Mutational analysis of a minibinder against lumazine synthase

A phenylalanine on one helix marks the site examined here, on 6,7-dimethyl-8-ribityllumazine synthase from Balneolaceae, an enzyme of riboflavin biosynthesis. The binder is a helical minibinder of 63 residues. All structures and binding effects described here are computed, not measured.

Target sequence: MKNHRTLKASVEDPDSTIGIVVAKWNSFITDELLAGALEVLHQKGIEDERVVVVRCPGAYEIPFIARQLLPKVDGVITLGAVIRGDTPHFHYVCDAANRGITELNIQGNKPVVFGVLTTDNIEQAQQRAGIVESGKGNKGAEAALALLEMIDLNHQISQL

Starting binder sequence: GEEKRRIRADFMRVFRVLYEQRKRVSAERAERILRAFADDNAEYFPDDGDRLIAALIDRYINN

In silico complex, binder last:
Amino acid sequence: MKNHRTLKASVEDPDSTIGIVVAKWNSFITDELLAGALEVLHQKGIEDERVVVVRCPGAYEIPFIARQLLPKVDGVITLGAVIRGDTPHFHYVCDAANRGITELNIQGNKPVVFGVLTTDNIEQAQQRAGIVESGKGNKGAEAALALLEMIDLNHQISQL
Amino acid sequence: GEEKRRIRADFMRVFRVLYEQRKRVSAERAERILRAFADDNAEYFPDDGDRLIAALIDRYINN
Repeated sequence: MKNHRTLKASVEDPDSTIGIVVAKWNSFITDELLAGALEVLHQKGIEDERVVVVRCPGAYEIPFIARQLLPKVDGVITLGAVIRGDTPHFHYVCDAANRGITELNIQGNKPVVFGVLTTDNIEQAQQRAGIVESGKGNKGAEAALALLEMIDLNHQISQL
Repeated sequence: GEEKRRIRADFMRVFRVLYEQRKRVSAERAERILRAFADDNAEYFPDDGDRLIAALIDRYINN
């Protein structure tokens, strides 16, 4: 099959409006995820006034805020850091965030990308927030790139 | 008690990771990260958070 249509995303659409939900819990990590995401958006030409950042208490609250943002933006980046502790709270919070974000993508028509770290310890979170050299990059920056790609694919699909 | 000791141990663990990478992570960025941790946990740093951070950053700069 050589004549099928292949859609390729462009991440250089400066007219996109971007929502970011960032959890305040573990802000020493999530502030760095946010910085990484904002740097990518800037590098890709998204003007400051097209970015809406909302801080929420923890990762559990992310799906609600993302849902409230979706009518106002072209897509949402979700940023959080859930670090495993002594109790089952870790599993409840991770499950709530994952299921909520998945449901928003299934039931909606605008992308919501998962930039929530779920790690066994602080060191793993620092490695994934671009704080230290680890080869793992900044997951907030990666989420921003993924969102721009998904927004562009969504637009192209809508034109079919 | 136990929670305070755990939180302050976590703070020191955050510092150790930054310190190991101090040639790549600026003192300004390290200080911002430590202040964010202390602010998130302010009740466990009631009297000495600023002094502790200043001492750790001094060590960060001067080895």

In the starting model, binder V14, I33, A36 and F37 gather around that phenylalanine, target F28. The first binder helix runs past target I122, Q126 and the G130–E133 loop, while the second meets target S27 and E32. A script chooses the mutations, all in the binder, and applies them to the best design so far, called the parent.

Design 1. The prediction for D10P/F37L/D40P is that binding deteriorates. The variant cannot be placed on the target with confidence. In the parent, binder D10 rests against target I122, F37 against target F28, and D40 hydrogen-bonds to target S27. Proline cannot make those hydrogen bonds and may distort both helices, while leucine offers F28 less surface. The starting design remains the parent.

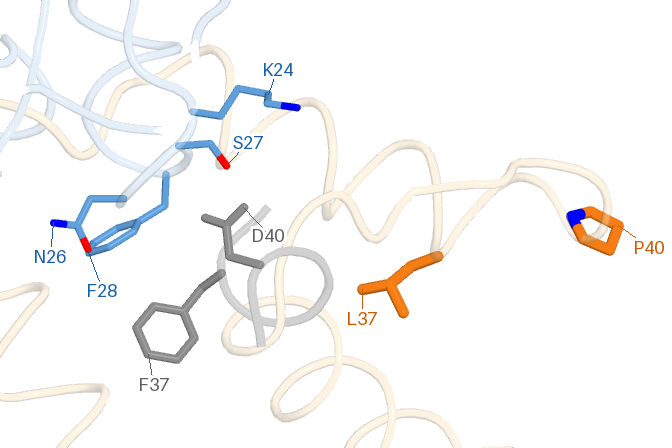
D40P and F37L, overlaid on the parent's pose near target S27 and F28, with old side chains gray, new ones orange and target residues blue. In every panel, a dashed line is a polar contact in that particular model; a bond that most other predictions lack is treated as absent in the text.

Design 2. If the binder takes on D10I/V25T, its engagement with the target will likely be impaired. No reliable pose emerges. Isoleucine might seem a natural partner for target I122, and binder V25 only grazes target I131, so the parent's contacts do not explain the result. Neither mutation is kept.

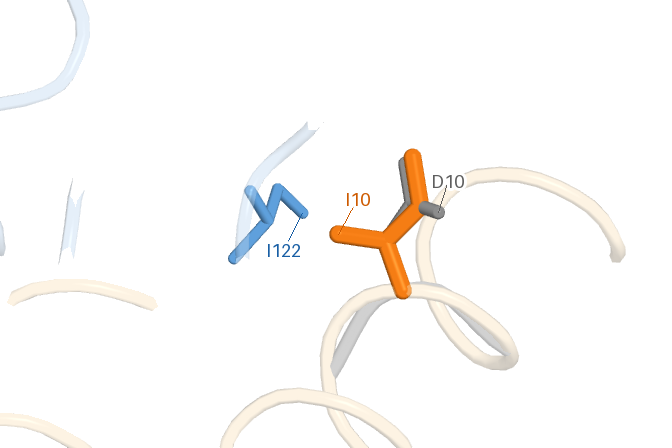
D10I, overlaid on the parent's pose beside target I122.

Design 3. Mutated by L18G/A36P/D40E, the binder is expected to bind less strongly. Its position on the target becomes uncertain. Binder L18 only brushes target Q126 and I131, A36 lies against target F28, and D40 bonds to target S27. Glycine and proline both destabilize helices, which could account for the loss without implicating E40. The set is discarded.

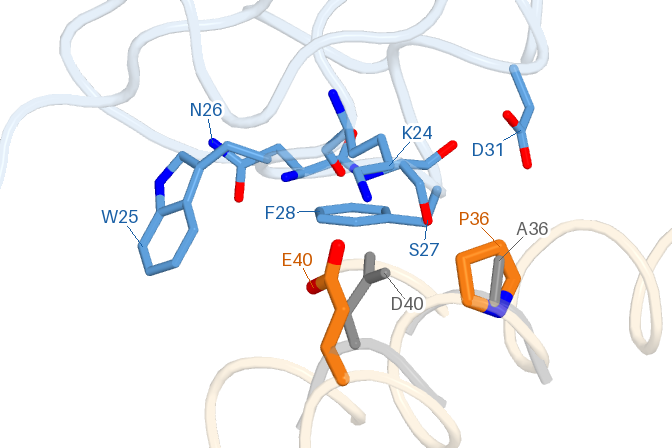
D40E and A36P, overlaid on the parent's pose near target K24–F28 and D31.

Design 4. Checked in silico, Q21L/R32K looks like a downgrade. The model settles on no dependable arrangement. Binder Q21 lies against target V132, and binder R32 has only marginal contact with target E32. Since lysine preserves the charge, the loss of a polar group beside the target loop is the likelier cause, though it is not isolated. The parent stands.

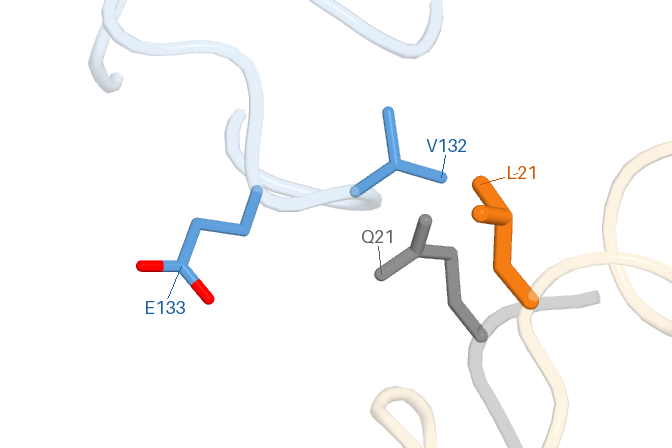
Q21L beside target V132 and E133.

Design 5. The binder carrying I33R/F37V is predicted to underperform the parent. It has no trustworthy pose. Binder I33 fits among target F28, E32 and I131, and F37 also covers F28. A charged side chain at one position and a smaller one at the other probably break up this nonpolar cluster. Both mutations are dropped.

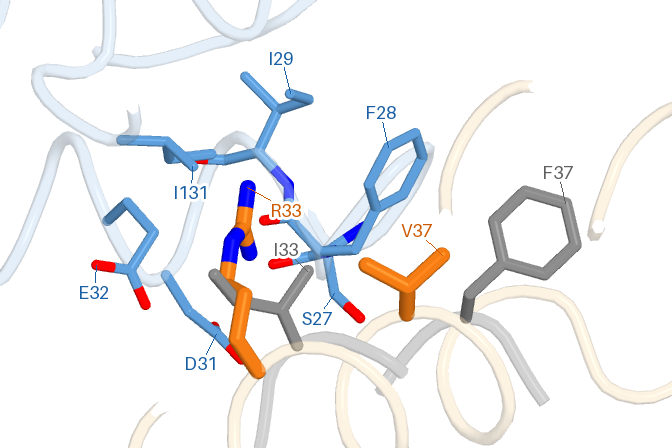
I33R and F37V, overlaid on the parent's pose near target F28, E32 and I131.

Design 6. For Q21N/R24H, the computed result is that binding improves greatly. Previously, binder Q21 touched target V132 and R24 touched target E133. N21 keeps the V132 contact, adds I131 and hydrogen-bonds to the E133 backbone. H24 lies against target I131 and E133 and bonds to the G130 backbone. Elsewhere, the backbone of binder V14 gains a hydrogen bond to target Q126 and V25 settles against target I131, while V17 leaves target E123. The shorter polar side chains may let the helix sit closer to the loop, although their separate contributions are unknown. This design becomes the parent.

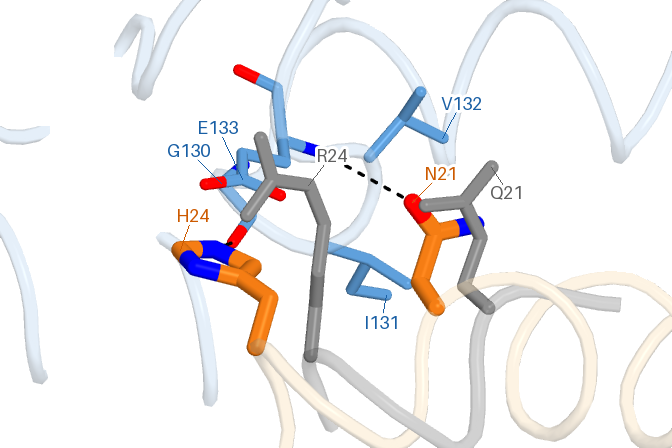
Q21N and R24H along target G130, I131, V132 and E133.

Design 7. With D10F/V14Q/R29T, engagement will likely be severely impaired. No convincing complex is obtained. Glutamine brings a polar group to where binder V14 meets target F28 and I122, and phenylalanine adds bulk where D10 meets I122. Threonine cannot reproduce the salt bridge from binder R29 to target E32 and is probably too short to reach the G130 backbone. Any of these could contribute, and none is retained.

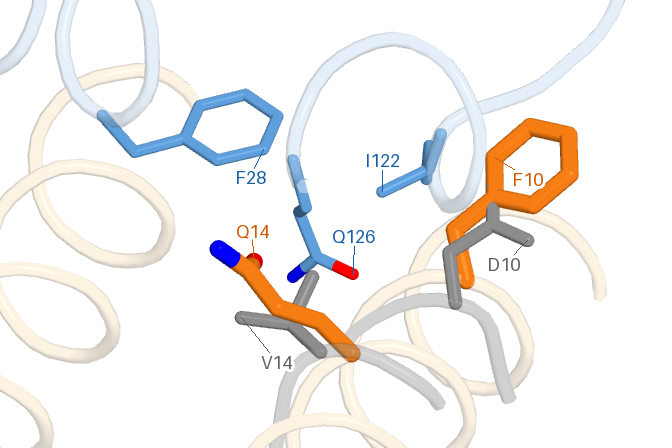
V14Q and D10F near target F28, I122 and Q126.

Design 8. Mutated by D10N/V17F/I33E, the binder is expected to bind far less strongly. The pose is no longer well defined. D10N is a modest change beside target I122, but phenylalanine may crowd target Q126 where binder V17 fitted. Glutamate at binder position 33 would put a negative charge against nonpolar target F28 and I131 and near acidic target E32. The parent is unchanged.

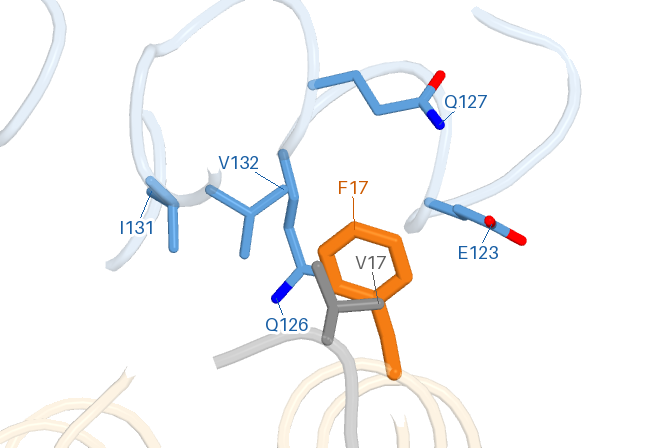
V17F near target E123, Q126, Q127, I131 and V132.

Design 9. In silico, N21L/D40S looks like a major downgrade. The binder's placement is unresolved. Leucine cannot replace the hydrogen bond from binder N21 to the target E133 backbone, and serine may be too short for the bonds that D40 makes to target S27. Polar anchors at both ends of the interface are thus plausibly weakened together. The pair is not adopted.

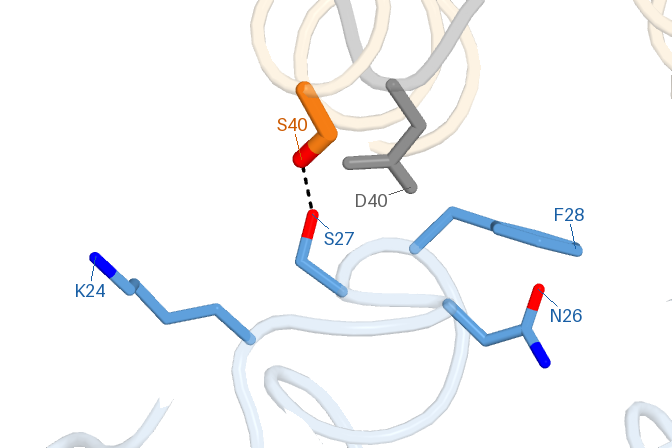
D40S near target K24, N26, S27 and F28.

Design 10. The binder carrying R6G/D10K is predicted to underperform the parent. Binder K10 rests on target I122 as D10 did, and position 6 has no persistent contact before or after. The contacts therefore offer no explanation, although glycine may loosen the first helix and the charge reversal may also matter. Design 6 stays the parent.

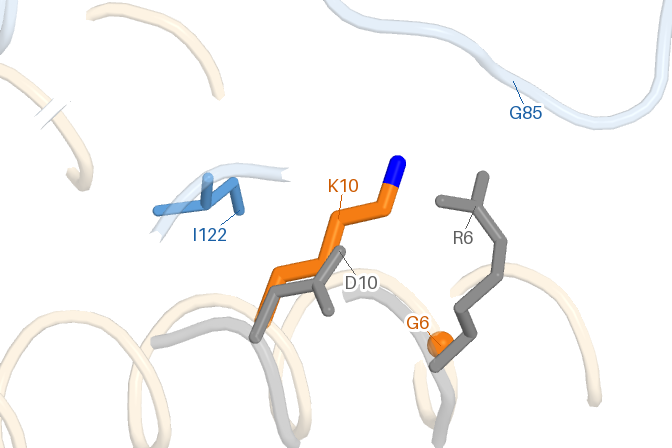
D10K and R6G near target G85 and I122.

Design 11. The prediction for V14E/N21T/D40I is that binding deteriorates sharply. No pose can be assigned with confidence. Glutamate introduces charge where binder V14 touches target F28 and I122. Threonine may not reach the target E133 backbone as N21 does, and isoleucine cannot make the side-chain hydrogen bonds of D40 to target S27. All are set aside.

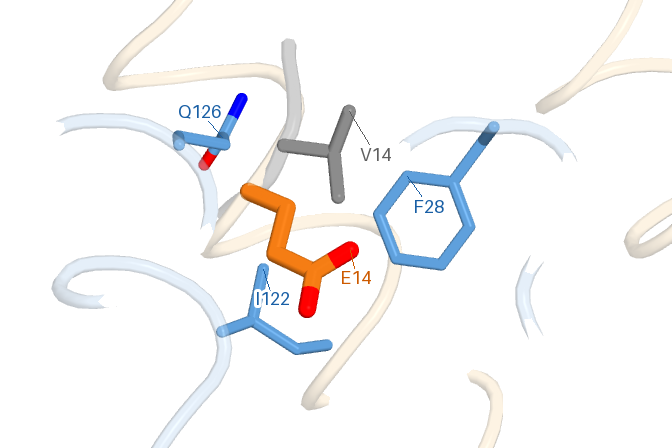
V14E, overlaid on the parent's pose near target F28, I122 and Q126.

Design 12. If the binder takes on R6K/M12E/N21E, its engagement will likely be preserved. Binder E21 loses the contact with target I131 but keeps V132 and the bond to the E133 backbone, while H24 gains a bond to the I131 backbone. Binder K6 forms a new salt bridge with target D86, and position 12 stays clear of the target. Asparagine thus appears replaceable at position 21 when the backbone bond survives, although the new contacts may offset a cost. The parent is retained.

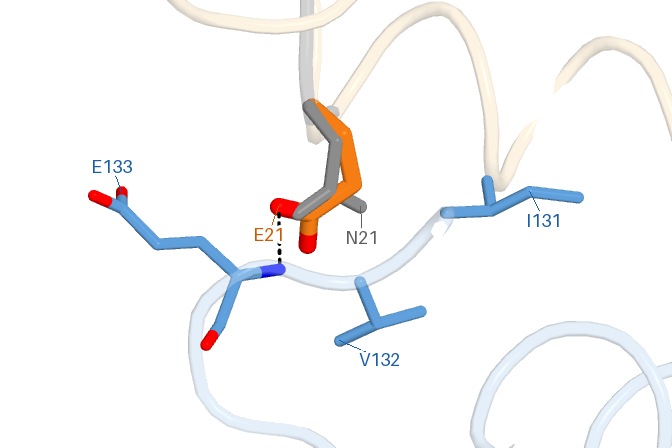
N21E beside target I131, V132 and E133.

Design 13. Mutated by R5A/M12Q, the binder is expected to bind about as strongly. Neither position makes lasting contact with the target in either model, and both new residues suit a helix. The mutations are not carried forward.

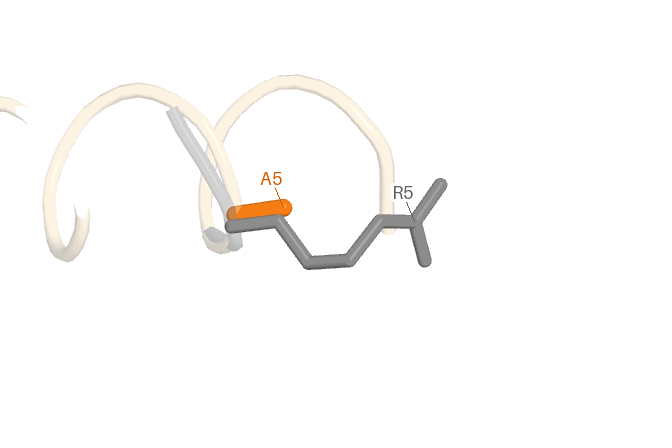
R5A, with no target residue close enough to be drawn.

Design 14. Checked in silico, L18E/R29E/F37V looks like a large downgrade. The model yields no reliable complex. Replacing binder R29 with glutamate would turn its salt bridge to target E32 into a repulsion and remove its bond to the G130 backbone. Valine covers less of target F28 than F37 does, and binder E18 brings charge near target I131. The effects cannot be separated, and the parent stands.

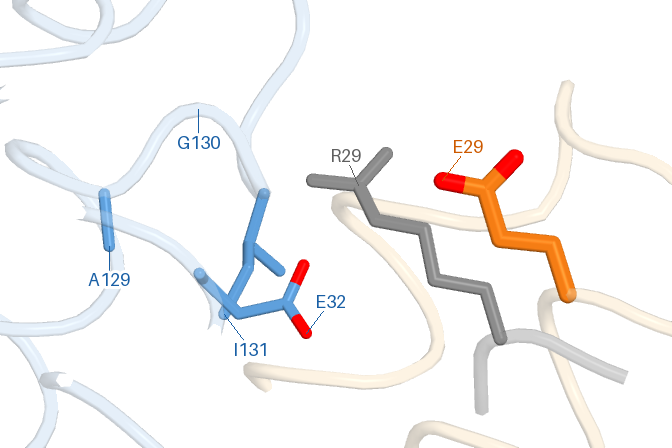
R29E, overlaid on the parent's pose near target E32, A129, G130 and I131.

Design 15. The binder carrying R8Y/N21Q/H24R is predicted to fall far below the parent. Binder positions 21 and 24 revert to their starting residues, losing the bonds to the target E133 and G130 backbones and their contacts with I131. The bond from binder V14 to target Q126 and the contact of V25 with target I131 also disappear. R24 forms a salt bridge with target E133, but this apparently does not compensate. Because binder position 8 stays off the interface, the result supports the importance of the N21/H24 pair, which is kept.

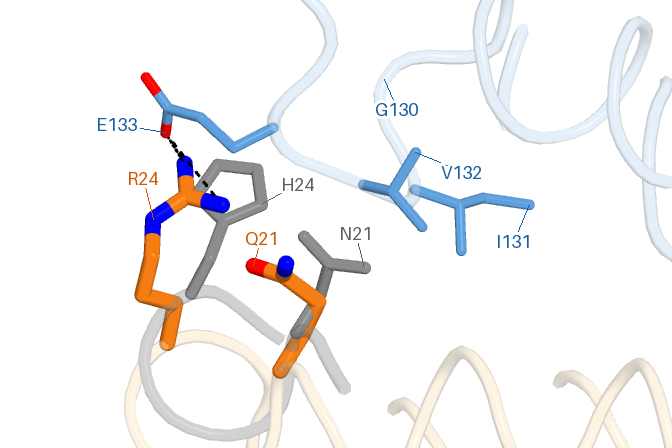
H24R and N21Q along target G130, I131, V132 and E133.

Design 16. For R6K/N41H, the computed result is that binding holds steady. Neither binder position engages the target consistently before or after. The salt bridge from K6 to target D86 seen in design 12 does not recur, suggesting that it is not dependable. Design 6 remains the parent.

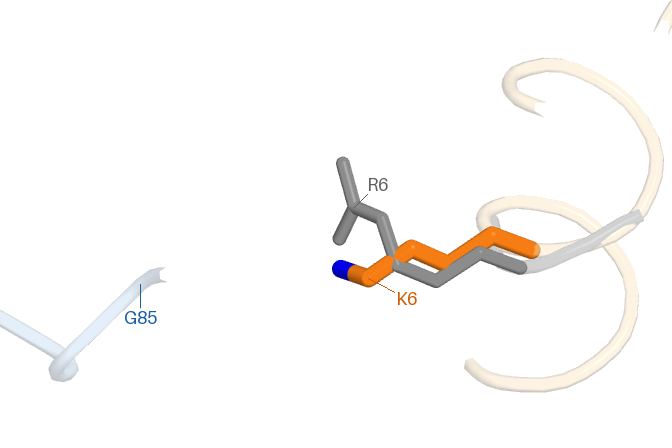
R6K near target G85.

Design 17. With V14I/D40E/N41H, engagement will likely be enhanced. Binder I14 keeps the contacts of valine with target F28 and I122 and the backbone bond to Q126, and may fill the space better. The longer E40 trades the bonds to target S27 for a bond to the N26 backbone and contact with W25. Binder H41 now also lies against target W25. It made no such contact in design 16, so it may depend on the accompanying mutations, and none can be credited alone. The presence of D40E here also points to glycine and proline as the likelier problems in design 3. This design becomes the parent.

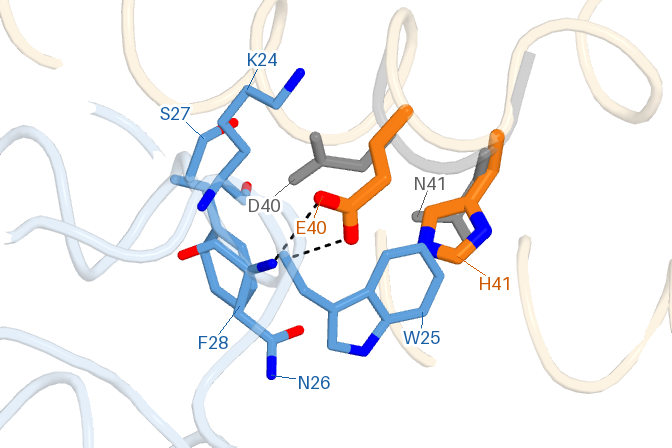
D40E and N41H near target K24, W25, N26, S27 and F28.

Design 18. Mutated by R5A/S26P/E43Q, the binder is expected to bind about as strongly. None of these positions holds a contact with the target in either model. This proline falls in a binder loop, which may explain why it is tolerated. The parent is unchanged.

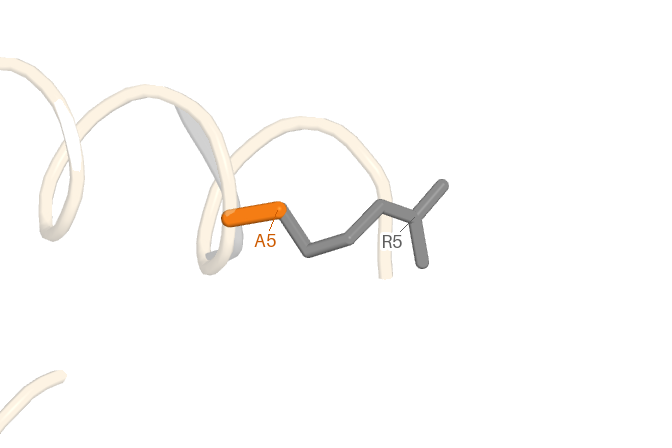
R5A, with no target residue within drawing distance.

Design 19. In silico, E3M/I61K looks neutral. Both binder positions stay away from the interface. The salt bridge to target E123 passes from binder R13 to R16 with no evident net effect, and the mutations are not kept.

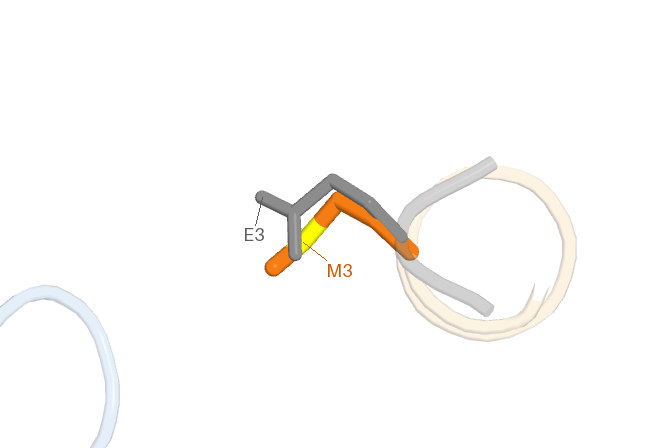
E3M, with no target residue near enough to be shown.

The best design overall is design 17, which carries V14I/Q21N/R24H/D40E/N41H. It is predicted to bind far better than the starting design, and its interface is modelled with confidence.

Final binder sequence: GEEKRRIRADFMRIFRVLYENRKHVSAERAERILRAFADEHAEYFPDDGDRLIAALIDRYINN

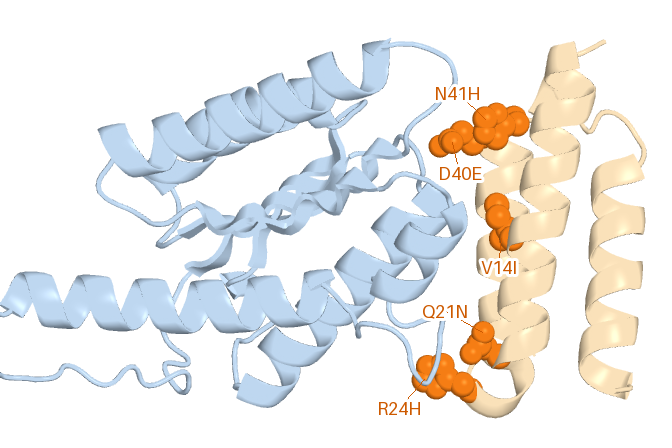
The whole final complex, with the target pale blue, the binder pale orange and side chains that differ from the start as orange spheres.

The predictions favor a nonpolar cluster around target F28, I122 and I131, formed by isoleucine at binder positions 14 and 33, alanine at 36 and phenylalanine at 37. Along the target G130–E133 loop, they favor asparagine at binder position 21 paired with histidine at 24. Glutamate can also serve at 21, where it keeps the hydrogen bond to the E133 backbone. Arginine at binder position 29 complements target E32 and the G130 backbone, with further salt bridges from binder R32 to target E32 and from binder R13 to target E123. At the other end, binder E40 and H41, introduced together with I14, extend the interface to target W25 and N26.

The predictions disfavor sets of mutations that put proline or glycine in the binder's helices, polar or charged residues at 14 or 33, smaller residues at 37, leucine at 21, or threonine or glutamate at 29. Every design that replaces binder D10 also fares worse, for reasons that remain unclear. Because mutations are always tested in groups, these preferences are inferences rather than single-residue effects.